# Reading the interface of a minibinder against a bacterial SRPBCC family protein

The target, a bacterial SRPBCC family protein (possibly one domain of it): MASLRQDIDLDAHPDDVWAALRDFGALHERLVRGFVVDAELDGSDRVITFFNGMTARERLVGVDEEHRRLAYAILDGFDHYNGSAEVHPDGERCRLVWVVDVLPDDRAPQVGELMERGAEAMRRTLQRRMTPVTASQHADRGGPVGGHVAR

The starting minibinder, 69 residues long: QPPRITLADFFEIVEVMLEAGFPADASEEELRAFLREQGFSEEKIQALSSGGNFEEAADFVRRRRRRAR

Here is the predicted structure of the unmutated complex.
Amino acid sequence: MASLRQDIDLDAHPDDVWAALRDFGALHERLVRGFVVDAELDGSDRVITFFNGMTARERLVGVDEEHRRLAYAILDGFDHYNGSAEVHPDGERCRLVWVVDVLPDDRAPQVGELMERGAEAMRRTLQRRMTPVTASQHADRGGPVGGHVAR
Amino acid sequence: QPPRITLADFFEIVEVMLEAGFPADASEEELRAFLREQGFSEEKIQALSSGGNFEEAADFVRRRRRRAR
């Protein structure tokens, strides 16, 4: 049994990240720009095209508004493929926890490599929603109340 | 629309190449013949070809073999 996980710290508001995540057919525009380049809805499925031209059909399995969790699956071609992403608030920022369970186990290195690219795309897509003023101030944030010297 | 290989089929092809010890420097023609012998449909083989993913599969196999040393 292979399970892969990405913990993605995002300098983005949890409500904005959840809104992007739950918009099932818009991931190529709102969540993972450049990783997924096209998506088409077909009922409860999204047929997505990755940056390298490969495709996947992903079935929406569940949307949990209370816990900001989306679950999806790939029903064909794997013995098992279930994914979930959950947005955990951290003040005005958040952490996205993305898990994929896959069988057979030998798919794990490839799934893991793909997820690393997806996580990087999430950082670029959601970080890009910050204003240029906020972005230019990141390196010069000395002196906020609550900062730690041990950083 | 030109046929496109699915993620699942691409991963399966890579694993079949690894299990068989298929040479990563083989020609495209040799890889097609190998995939037919393994039972992949012509549609899947064509999807791999038309997306340019033969070289991507070979690169993945090379990376996996280097890490296994």

The site combined a target strand around M54 and T55, loops carrying N52 and F78, and a helical stretch from D106 to R117. Binder I5 and L7 made backbone hydrogen bonds with target T55. The binder's helix 1 lay against target M54, F78 and Q110, while its helix 4 reached from target N52 to P109 and E113.

All structures and outcomes here were computed, and none came from an assay. Each variant was built on the best design so far, called the incumbent. Residues belong to the binder unless marked as the target's.

## 1. R4Q, F10L and N53L

R4Q, F10L and N53L together left predicted binding about level, and the starting design stayed. In the N-terminal loop, Q4 kept contact with target T55 but lost target G53. L10 still met target M54, and L53 traded a hydrogen bond to target N52 for packing. These differences were either minor or cancelled out.

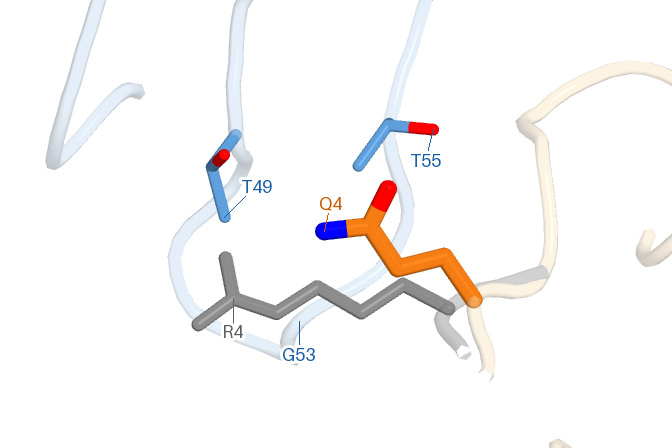
R4Q beside target T49, G53 and T55, with the old side chain gray, the new one orange and target residues blue. In every panel, a dashed line is a polar contact in that particular model; a bond that most other predictions lack is treated as absent in the text.

## 2. E56L and R63Y

The helix 4 changes E56L and R63Y came out far behind in the prediction. E56 had rested against target N52, which leucine only grazed. Y63 lay against target P109, giving up arginine's salt bridge to target E113. Losing that charge pair was a plausible cause, although L7 also lost packing against target F50 and L114.

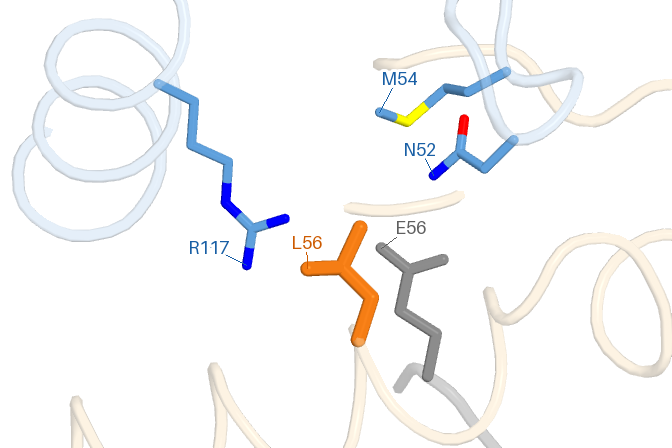
E56L with target N52, M54 and R117.

## 3. F11V, G52S and R64L

Combining F11V, G52S and R64L was predicted to boost binding, and this variant became the incumbent. On helix 1, the smaller V11 lost target V111 but still reached target F78, R107 and Q110. S52 brushed target N52, where glycine had made no lasting contact. L64 kept target P109 and added target Q110.

Nearby, E12 gained packing against target R107. Compact nonpolar side chains may have let both helices settle better, but no change was tested alone.

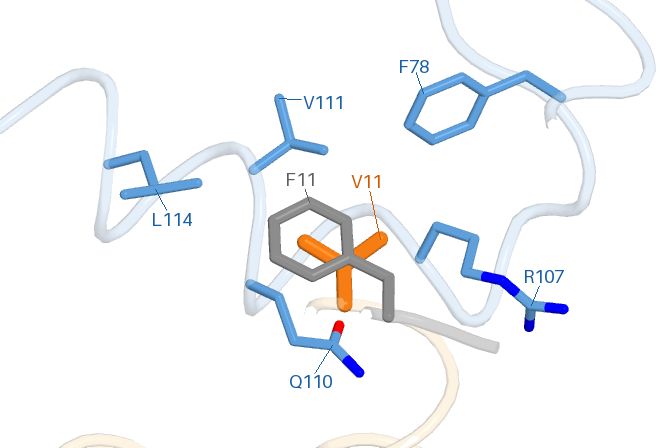
F11V among target F78, R107, Q110, V111 and L114.

## 4. E15D and N53W

With E15D and N53W, the design was less likely to bind, by the model. D15 formed a salt bridge with target R107 but remained near the negative charge of target D106. N53 had hydrogen-bonded to target N52, and tryptophan made only glancing contact. That loss may have outweighed the new charge pair.

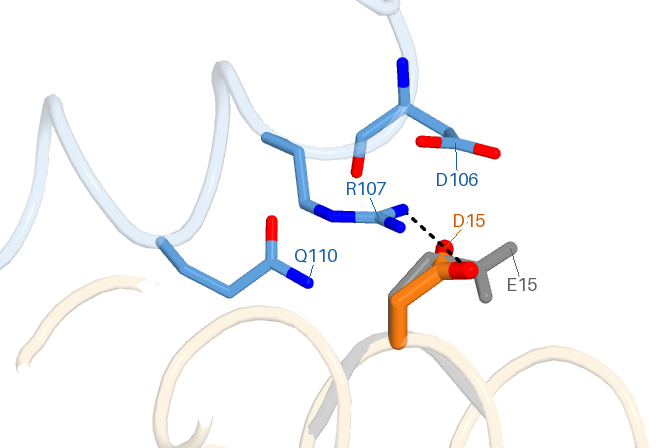
E15D near target D106, R107 and Q110.

## 5. A8T, E12I and E15D

A8T, E12I and E15D, all on helix 1, were computed to be strongly unfavorable. T8 gained a hydrogen bond to the backbone of target D76 but lost alanine's contact with target F78. The salt bridge to target R107 passed from position 12 to D15, still beside target D106. A branched, polar residue may have fitted poorly at position 8, though the other changes could have shared the cost.

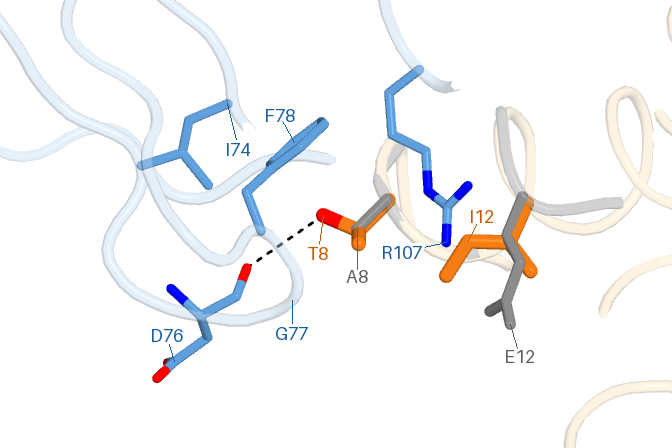
A8T and E12I with target I74, D76, G77, F78 and R107.

## 6. Q1S and I5L

Q1S with I5L came out ahead in the prediction, and both were carried forward. Position 1 made no persistent target contact before or after. L5 kept the backbone hydrogen bond to target T55 but lost packing against target M54.

Elsewhere, L7 regained target F50, and S52 took over from N53 in bonding to the backbone of target N52. Any benefit may have been indirect, since contacts at the changed positions did not explain it.

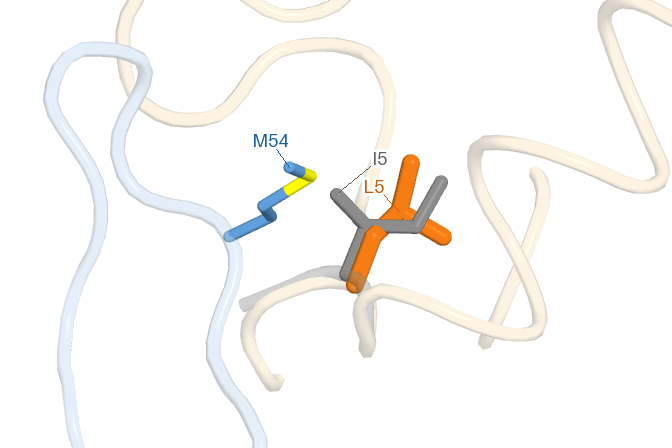
I5L next to target M54.

## 7. A8L, F10Y and R63A

A8L, F10Y and R63A were predicted to diminish binding sharply. The variant could not be placed reliably on the target, so its contacts were unknown. In the incumbent, A8 sat against target G77 and F78, F10 against target M54, and R63 paired with target E113. Crowding at position 8 and a missing salt bridge were both reasonable suspects.

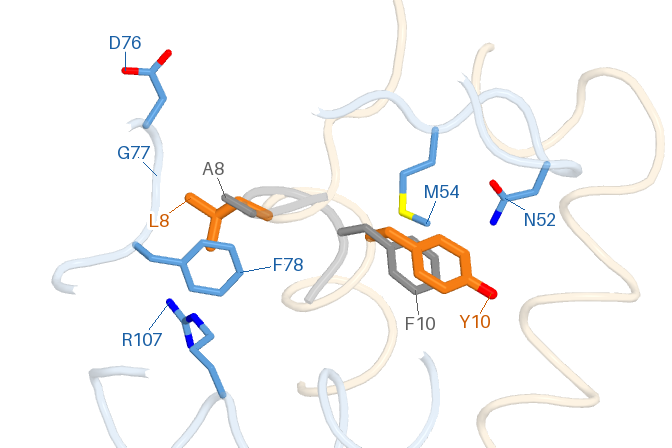
A8L and F10Y with target N52, M54, D76, G77, F78 and R107.

## 8. T6S and F60Y

The variant carrying T6S and F60Y fell behind in the prediction. Loop position 6 only skimmed target M54 and T55 with either residue. Y60 kept target E113 and L114 but lost target Q110, and the salt bridge from D59 to target R117 disappeared. The added hydroxyl may have been awkward to accommodate against the target helix.

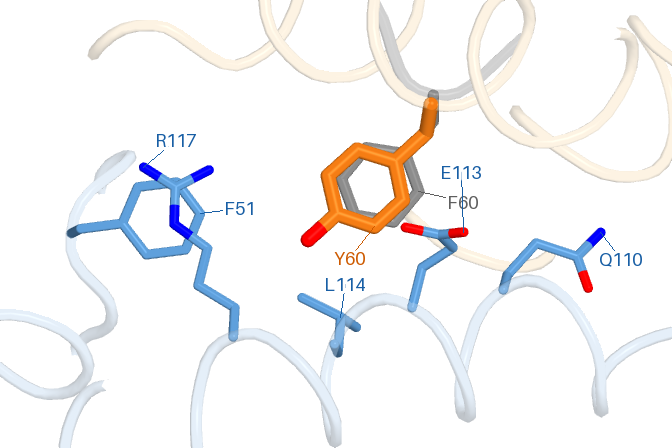
F60Y among target F51, Q110, E113, L114 and R117.

## 9. T6Q and V11Y

T6Q plus V11Y was computed to be unfavorable. Q6 added a hydrogen bond to target T55, and Y11 extended to target V111 and L114. However, E12 lost its packing and salt bridge with target R107. The large ring may have gained its contacts at a neighbor's expense, a reason to look beyond the changed residue.

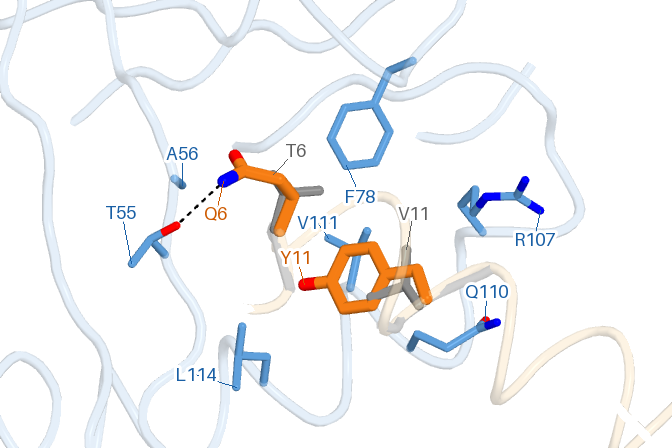
V11Y and T6Q with target T55, A56, F78, R107, Q110, V111 and L114.

## 10. F10P and F60L

F10P and F60L made binding much less likely, by the model. No dependable arrangement of the complex emerged. F10 had covered target M54, and F60 had met target Q110, E113 and L114. Proline lacks the backbone NH used in helical hydrogen bonding, so it may have disturbed helix 1. Leucine's effect could not be separated.

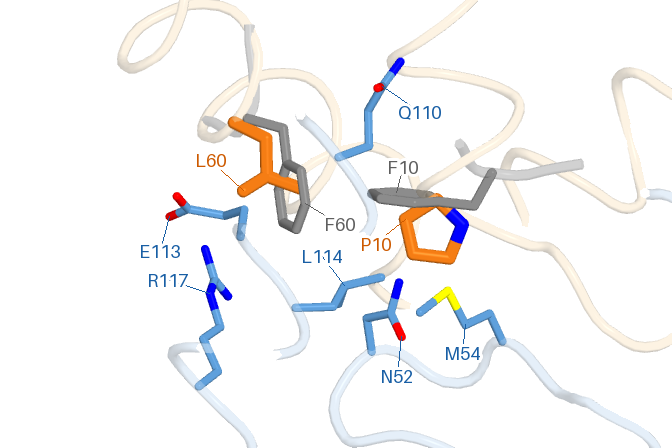
F60L and F10P laid onto the earlier design's pose, with target N52, M54, Q110, E113, L114 and R117.

## 11. T6L and V11L

T6L and V11L were predicted to diminish binding. L6 stayed at the fringe of the interface. L11 retained target F78 and Q110 but lost target R107, and E12 again lost its salt bridge to that arginine. As with tyrosine, this suggested that extra bulk at 11 was unhelpful, although both variants also changed position 6.

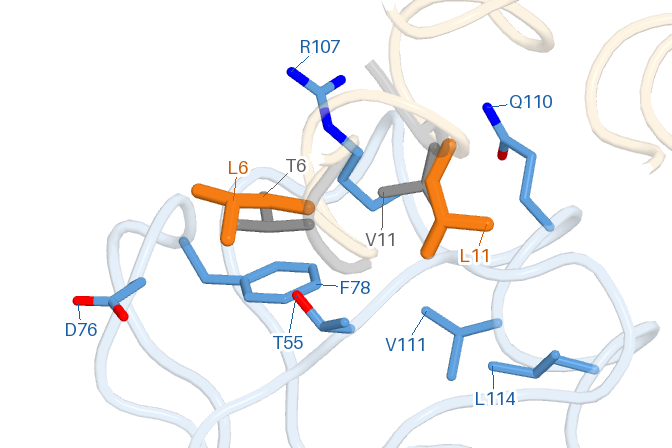
V11L and T6L with target T55, D76, F78, R107, Q110, V111 and L114.

## 12. R4Y and N53Q

The prediction put R4Y with N53Q behind the incumbent. R4 had hydrogen-bonded to target T49 and lain along target T55, whereas tyrosine merely brushed target G53. Q53 still bonded to target N52, through that residue's backbone, but S52 lost its own backbone bond there. Either disturbance could have mattered.

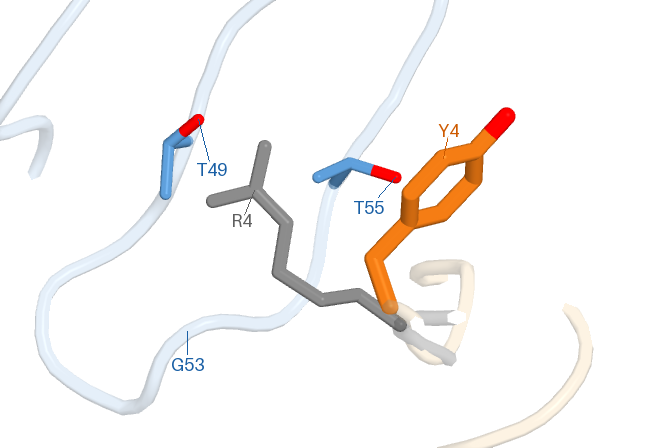
R4Y beside target T49, G53 and T55.

## 13. F22R, S50R and S52P

The loop changes F22R, S50R and S52P were computed to be highly unfavorable. P52 lay against target N52 and M54 but lost serine's backbone hydrogen bond, consistent with proline's inability to donate one. R50 lost a light contact with target N52. Position 22 had no stable target contact in either form, so any cost there might have come through the binder's own fold.

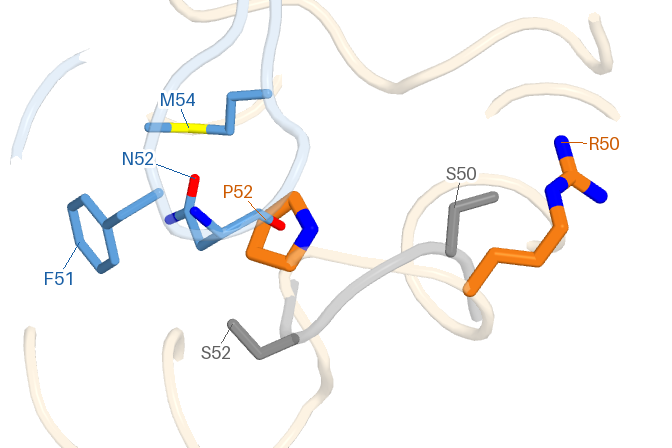
S52P and S50R near target F51, N52 and M54.

## 14. N53D and R63G

N53D with R63G finished far behind in the prediction. D53 lost the hydrogen bond to target N52, as did neighboring S52. Glycine removed the packing and salt bridge with target E113, and its flexibility may also have loosened helix 4. Every replacement of R63 accompanied a large predicted loss, though always alongside other changes.

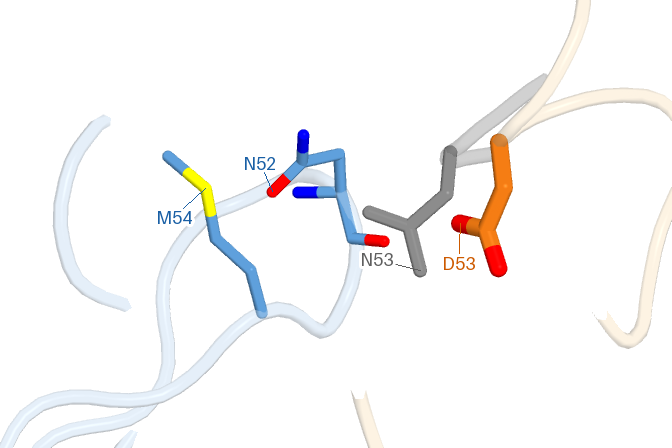
N53D beside target N52 and M54.

## 15. E15Y and F60M

E15Y and F60M made the design more likely to bind, by the model, and gave a new incumbent. E15 had held a negative charge next to target D106. Neutral tyrosine hydrogen-bonded to that aspartate and packed against both it and target R107.

Flexible M60 preserved phenylalanine's contacts with target Q110, E113 and L114, while L64 gained target E113. Relief of charge repulsion was a likely contributor, but methionine may have helped too. The predicted gain came despite the loss of V11's backbone hydrogen bond to target Q110 and D59's salt bridge to target R117.

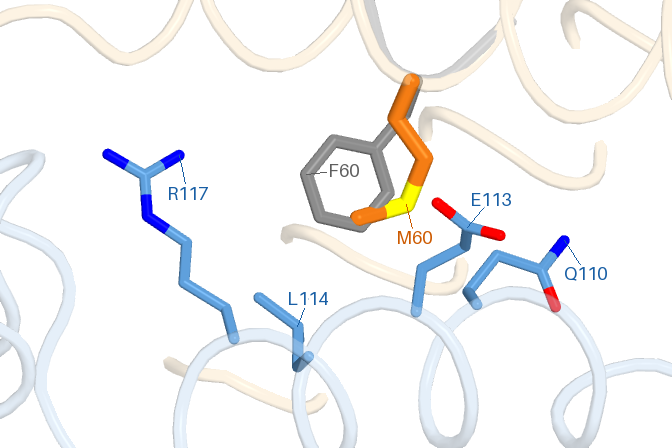
F60M against target Q110, E113, L114 and R117.

## 16. V14R and Y15M

V14R and Y15M were predicted to diminish binding greatly. R14 still contacted target Q110, and M15 kept the packing against target D106 and R107 without tyrosine's hydrogen bond. L7 and V11 both lost target F78, and E19 came near the like charge of target D106. This suggested that helix 1 had shifted, perhaps to accommodate the long arginine.

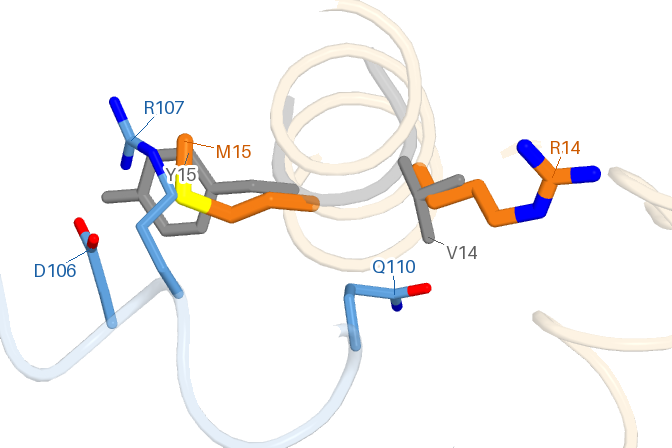
Y15M and V14R with target D106, R107 and Q110.

## The final design

Variant 15 was the overall best, carrying Q1S, I5L, F11V, E15Y, G52S, F60M and R64L. It came out far ahead of the starting design in the prediction, with a confidently modelled interface.

Its sequence: SPPRLTLADFVEIVYVMLEAGFPADASEEELRAFLREQGFSEEKIQALSSGSNFEEAADMVRRLRRRAR

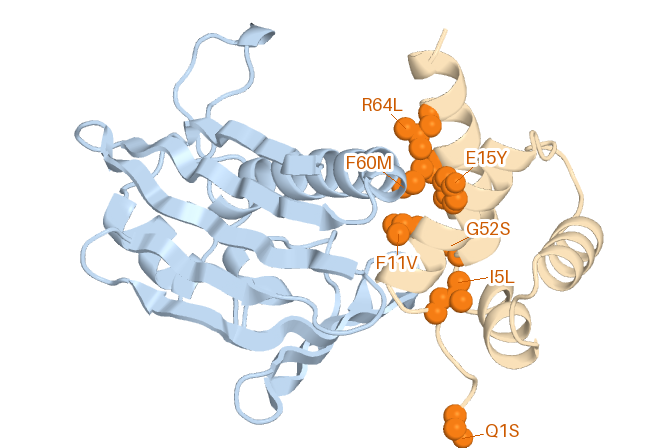
The whole final complex, with the target pale blue, the binder pale orange and side chains that differ from the start as orange spheres.

## What this target wants from a binder

The predictions favored backbone pairing of L5 and L7 with target T55, flanked by R4 bonding to target T49. On helix 1, they favored a nonpolar face over target M54, F78 and Q110: L7 and F10, a small A8, and compact valines at 11 and 14. At 15, the preferred residue was tyrosine, neutral and able to hydrogen-bond to target D106.

Around target N52, the preference was for short polar residues, S52 and N53. Along the target helix, it was for nonpolar M60 and L64, with positive R63 and R67 pairing with target E113, and R67 also with target E116. Negative E56 complemented target R117.

The predictions argued against proline at 10 or 52, larger residues at 8, 11 or 14, tyrosine at 4 or 60, an acid at 15, and removal of R63. Because the changes came in groups, each preference remained an inference.